Engineer: The target is a DUF3717 domain-containing protein from Burkholderia, possibly just one domain of it: MESRIWTIGDIEQAINIWRARHASTEDGVLCKQARILAVPYTHMFLAGHESIDAAALSAEELDALKNALEPPSENRSE

The starting nanobody is: EVKLVESGGGLVQPGGSLRLSCAASGSIFILFLMGWYRQTPGKQRDLVADILLLGSANYGDSVKGRFTISRDNTKNTVYLQMNSLKPEDTAVYYCYGVDELGRDYWGQGTQVTVSS

The predicted pose of the binder on its target:
Amino acid sequence: MESRIWTIGDIEQAINIWRARHASTEDGVLCKQARILAVPYTHMFLAGHESIDAAALSAEELDALKNALEPPSENRSE
Amino acid sequence: EVKLVESGGGLVQPGGSLRLSCAASGSIFILFLMGWYRQTPGKQRDLVADILLLGSANYGDSVKGRFTISRDNTKNTVYLQMNSLKPEDTAVYYCYGVDELGRDYWGQGTQVTVSS
């Protein structure tokens, strides 16, 4: 089981990973996944929350987070 | 309405330094991404630097090691410290921001001229 708790730093790292995947020629435009993750990232920052339970994330948010931080070989058996 | 206002541009000699500031004003509460792009006549805007809420910064290859981006989240303000300036850094510098709804904001630009 992957962690059910994600930190705001994890989300920031995921945002940066998505930006690197889709930023090579773009003039500052954020990809969909980075924009999706921006919502929980900003909300946690404003609330002063350092972590969030995966159950509190939408399916799209969780998928974007896991795709960035948990490579397919780690997720293969699940 | 969100408005980005740049300041700190000007004329400087090669090897000199400048500090740009950009403040967000209006009803927006916070921009999760803020940064700077620059443009010379006849060319597209190039990323100079940007920074996320927790301070993770990203730099264009041509400015790494010479420019430092920082932000003050209590003021919705981003700063760009430009050291070891070169004539090639001459451009209009545009402040850029993205809010949590994915809306993009651009400043009017400030001229930086590096010439002896």

Numbering each chain sequentially, without an antibody scheme, how does the binder sit?

Analyst: It lies against a mostly helical surface. Its CDR2 leucines, L52, L53 and L54, gather around target Y41, while binder F32, L33 and V98 meet target loop residue L30. Binder D50 and D104 form salt bridges with target R19 and R35, respectively. Every structure and outcome here is computed, with no binding measured.

Engineer: Binder L52 in CDR2 rests on target E12 and Y41, and E100 in CDR3 on target T42. True or false: L52R/E100S changes predicted binding very little.

Analyst: True, so the starting design remains the parent. R52 forms a salt bridge with target E12, hydrogen-bonds to N16 and contacts I15 and Y41, while S100 still meets T42. But the arginine sits near positive target R19, and binder L53 loses a backbone hydrogen bond to target Y41. Gains and costs may cancel.

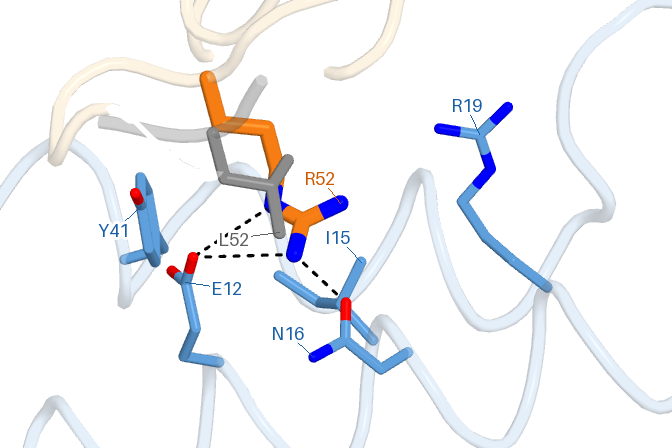
L52R beside target E12, I15, N16, R19 and Y41, with the old side chain gray, the new one orange and target residues blue. Dashes in these pictures mark polar contacts in a single prediction; the text goes by what most predictions agree on, which may be fewer bonds.

Engineer: In CDR2, D50 pairs with target R19, and L53 lies against target Y41, T42 and F45. Does D50R/L53N make a better binder?

Analyst: No, a far worse one in the predictions, with no reliable placement on the target. Swapping a salt bridge for like charges could be responsible, as could putting a polar amide against aromatic rings.

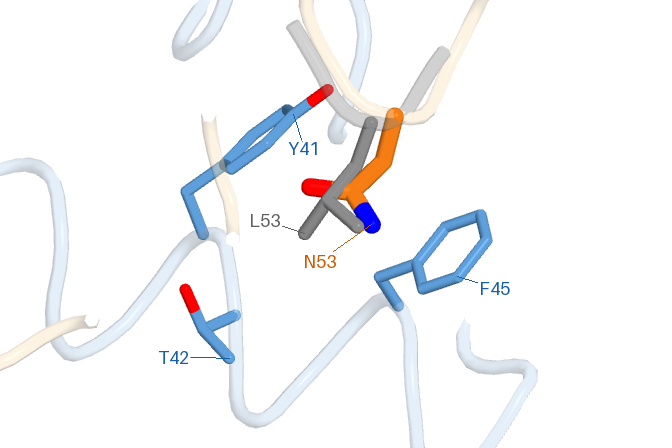
L53N with target Y41, T42 and F45.

Engineer: Binder L54 contacts target I8, E12, Y41 and F45, and its CDR2 neighbor S56 touches target E12 and hydrogen-bonds to N16. In what direction, if any, does L54H/S56D move binding?

Analyst: Downward, as modelled. H54 loses its packing against target I8 and Y41, and D56 keeps the N16 bond but puts negative charge beside E12. Reduced packing and repulsion may both contribute.

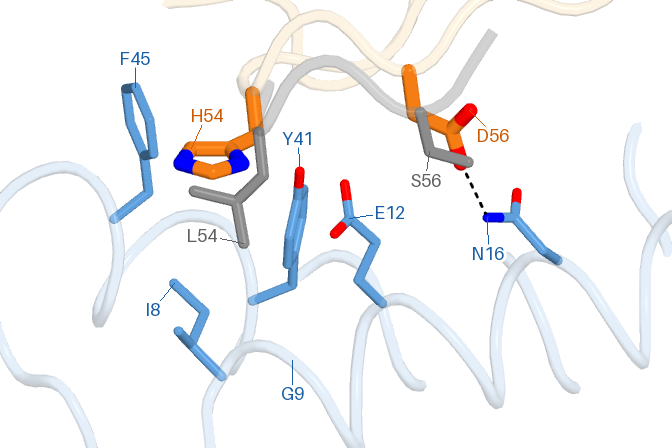
L54H/S56D near target I8, E12, N16, Y41 and F45.

Engineer: Take the same L54 and S56, on either side of target E12. True or false: L54R/S56H boosts affinity.

Analyst: True, predicted affinity rises, and this variant becomes the parent. R54 keeps contact with target I8, E12, Y41 and F45, and H56 both hydrogen-bonds to N16 and lies against it. Binder F32 also picks up target I15. Arginine's long stem may stand in for leucine while its charge suits the acidic neighborhood, though no salt bridge appears and neither mutation earns separate credit.

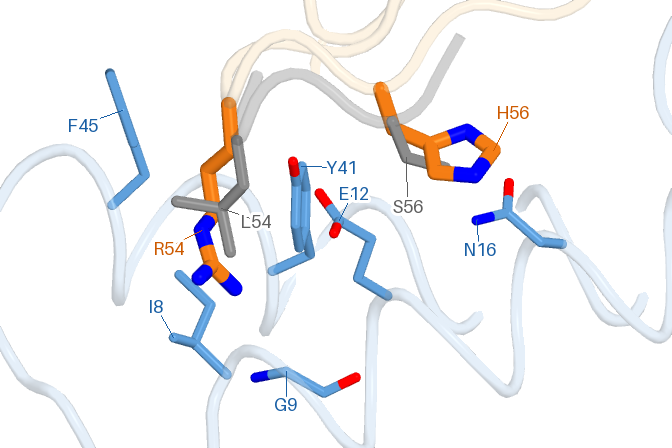
L54R/S56H near target I8, E12, N16, Y41 and F45.

Engineer: F32 in CDR1 now touches target I15, L30, A38 and Y41, and R54 covers target I8, E12, Y41 and F45. Is binding enhanced by F32M/R54K?

Analyst: No, the prediction has it diminished. M32 loses target I15 and L30, and K54 loses E12. A flexible methionine probably fills the space less well than a ring, and lysine's charge may be no substitute for arginine's shape.

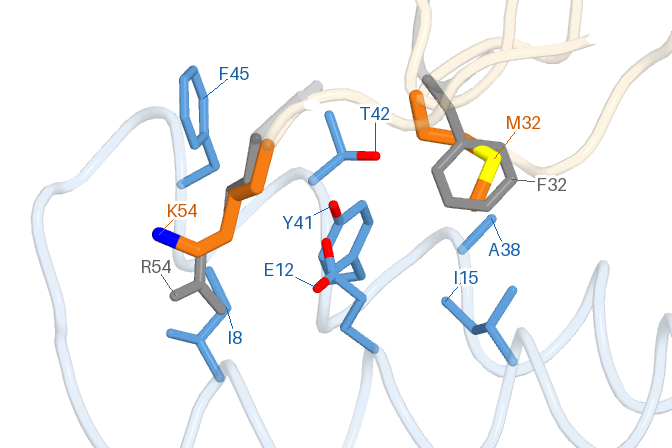
F32M/R54K with target I8, E12, I15, A38, Y41 and F45.

Engineer: With those same F32 and R54 contacts, true or false: F32Y/R54L changes binding very little.

Analyst: False; modelled binding deteriorates. Y32 holds target L30, A38 and Y41 but loses I15, while L54 reaches the same residues as arginine. The hydroxyl may fit poorly in this nonpolar spot, or the loss of arginine may matter.

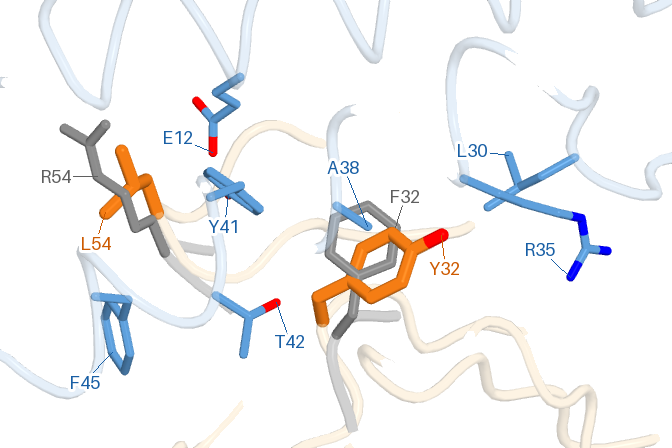
F32Y/R54L with target E12, L30, A38, Y41 and F45.

Engineer: In CDR2, L53 leans on target Y41, T42 and F45, while N58 only grazes target R19. Does L53G/N58Y improve the binder?

Analyst: No, it is predicted to be worse. Y58 settles against target R19, but G53 hardly reaches Y41 and F45. The new contact probably cannot repay the loss of leucine's hydrophobic cover.

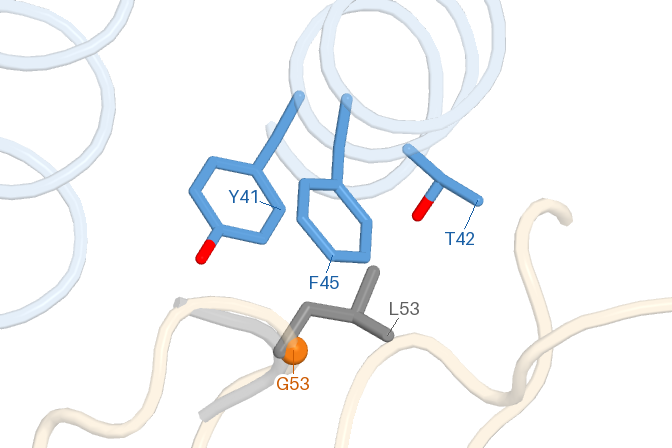
L53G with target Y41, T42 and F45.

Engineer: A57 in CDR2 has no lasting contact, and V98 in CDR3 meets target L30. Which way, if any, does A57T/V98L move binding?

Analyst: Neither way; the prediction stays about level and the parent stands. T57 makes no steady contact either, and L98 still meets target L30, so the larger side chain seems to add little.

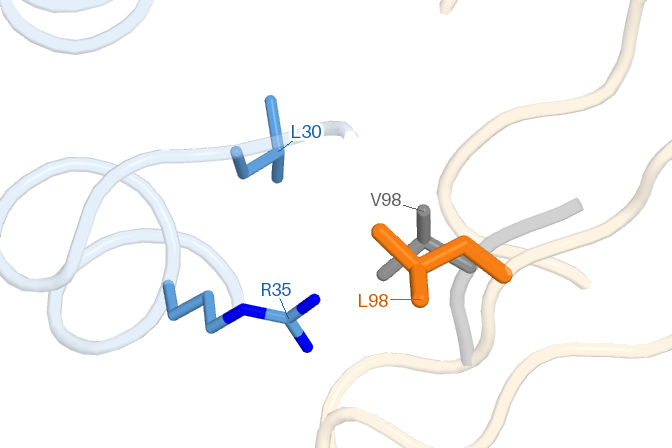
V98L with target L30 and R35.

Engineer: Binder F32 sits among target I15, L30, A38 and Y41, and G102 in CDR3 just brushes target R35. True or false: F32W/G102W raises affinity.

Analyst: True, computed affinity goes up, making this the parent. W32 keeps phenylalanine's partners. W102 spreads over target K32, R35 and I36 and makes hydrogen bonds to R35 involving the backbone. An indole suits isoleucine and the long stems of basic residues, so added burial is plausible, though either tryptophan could contribute.

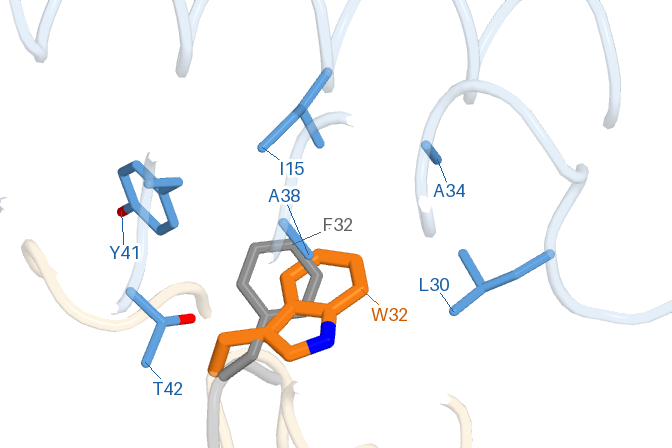
F32W among target I15, L30, A38 and Y41.

Engineer: R54 covers target I8, E12, Y41 and F45, and W102 covers target K32, R35 and I36. Is binding enhanced by R54A/W102G?

Analyst: No, it is greatly diminished in the model. A54 retains target Y41 and F45 but loses I8 and E12, and G102 keeps only a backbone hydrogen bond to R35. Stripping packing from separate patches likely explains the drop.

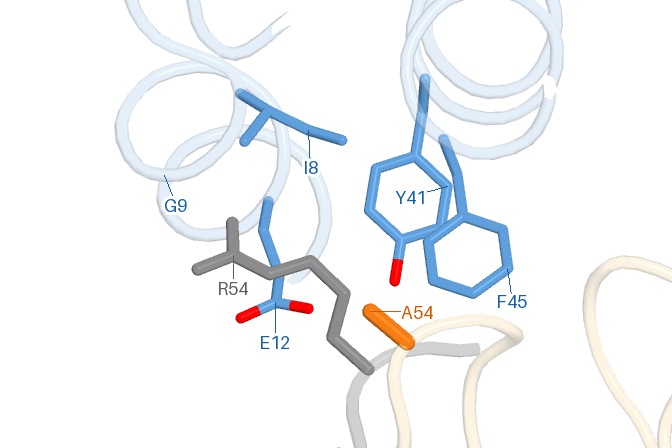
R54A with target I8, E12, Y41 and F45.

Engineer: From the same parent and contacts, true or false: R54L/W102G leaves binding nearly unchanged.

Analyst: False; predicted binding falls, though less steeply. G102 again loses the packing, but L54 reaches target I8 and E12 as well as Y41 and F45. This variant differs from the previous one only at binder position 54, so leucine outperforms alanine there, probably through its reach.

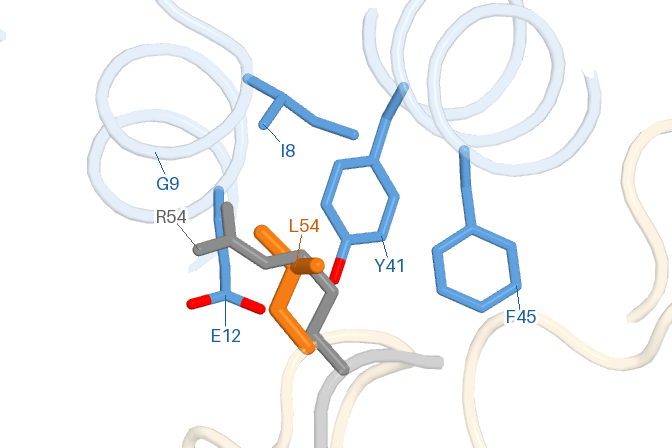
R54L with target I8, E12, Y41 and F45.

Engineer: Binder F29 in CDR1 has no consistent contact, and Y96 at the base of CDR3 touches target V29. Does F29S/Y96L make a better binder?

Analyst: Yes, by prediction, and it becomes the parent. The contacts do not explain why: S29 has no steady partner, L96 still touches target V29, and binder W102 even loses its hydrogen bonds to target R35.

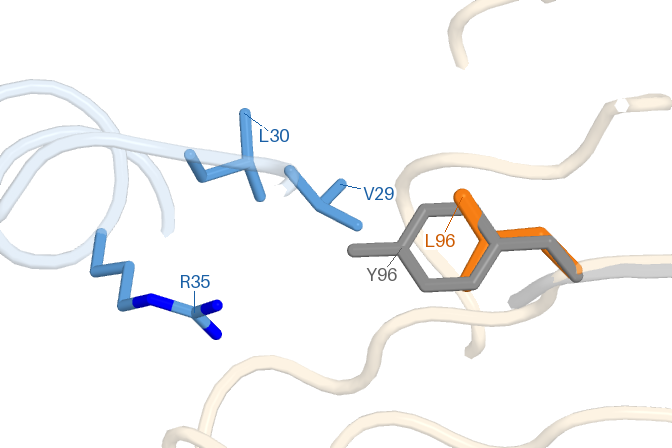
Y96L with target V29, L30 and R35.

Engineer: L96 rests on target V29, and D104 in CDR3 forms a salt bridge with target R35. Where, if anywhere, does L96W/D104Q move binding?

Analyst: Sharply downward, as computed. W96 still meets target V29, but Q104 gives up the salt bridge and contacts L30. Binder W32 and L33 lose target L30, and W102 loses target K32. Both the missing charge and crowding by the indole could unsettle this region.

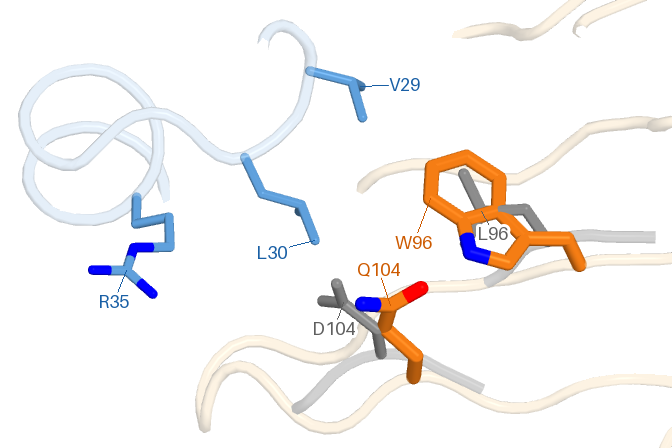
L96W/D104Q with target V29, L30 and R35.

Engineer: Binder A57 lacks a steady partner, and E100 lies against target V39 and T42. True or false: A57P/E100A boosts affinity.

Analyst: False; expected affinity stays about level, so the parent is kept. P57 finds no partner, and A100 retains target T42 while losing V39. Together with the earlier serine, this suggests the glutamate's charge matters little.

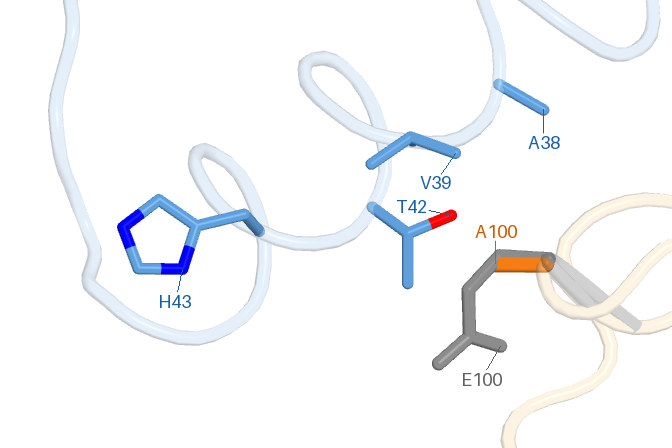
E100A with target V39 and T42.

Engineer: R54 spans target I8, E12, Y41 and F45, and D104 pairs with target R35. Is binding enhanced by R54H/D104L?

Analyst: No, predicted binding is much diminished, and no trustworthy arrangement emerges. Leucine cannot form the salt bridge, and histidine at binder position 54 lost packing earlier, so either may be responsible.

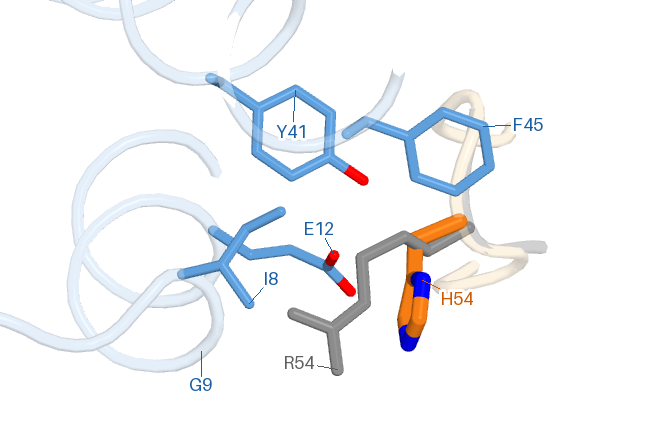
R54H with target I8, E12, Y41 and F45.

Engineer: Binder L53 touches target Y41, T42 and F45, sharing both rings with R54. True or false: L53M/R54F changes binding very little.

Analyst: False; it deteriorates greatly in the prediction, leaving no dependable pose to inspect. Both replacements are hydrophobic, which suggests that shape matters here as well as nonpolar character.

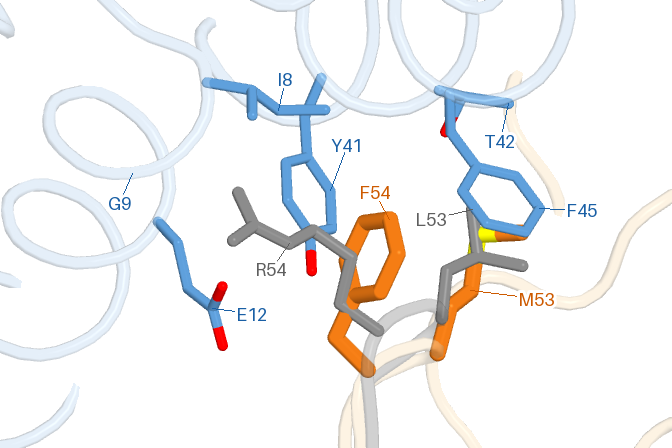
L53M/R54F with target I8, E12, Y41, T42 and F45.

Engineer: Which design comes out best overall?

Analyst: The one carrying F29S/F32W/L54R/S56H/Y96L/G102W. It is predicted to bind far better than the start, with a confidently modelled interface: EVKLVESGGGLVQPGGSLRLSCAASGSISILWLMGWYRQTPGKQRDLVADILLRGHANYGDSVKGRFTISRDNTKNTVYLQMNSLKPEDTAVYYCLGVDELWRDYWGQGTQVTVSS

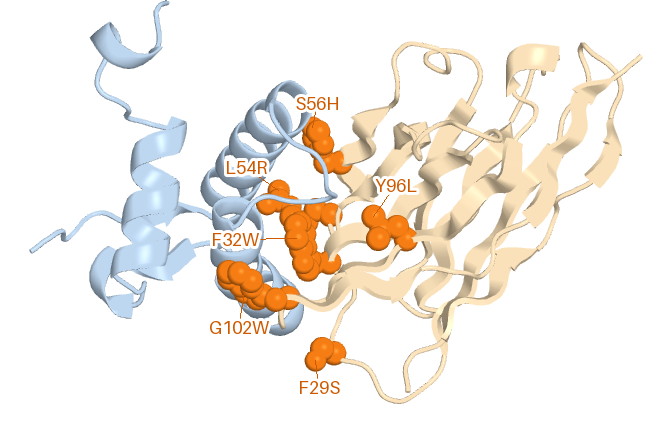
The whole final complex, with the target pale blue, the binder pale orange and side chains that differ from the start as orange spheres.

Engineer: What does this target want from a binder?

Analyst: The predictions favor broad packing supported by salt bridges, although paired mutations leave most individual contributions uncertain. Around target Y41 and F45, they favor binder L53 and a long side chain at 54, best arginine, that also reaches target I8 and E12, with H56 beside target N16. They favor tryptophan at binder 32 against target I15, L30, A38 and Y41, tryptophan at 102 over target K32, R35 and I36, and leucine at 96 by target V29, alongside serine at binder 29. Binder D50 and D104 supply the acids for target R19 and R35, while binder positions 57 and 100 appear tolerant.

The predictions argue against removing those acids, placing like charges near target E12 or R19, shrinking binder 53, 54 or 102, and putting a ring at 54.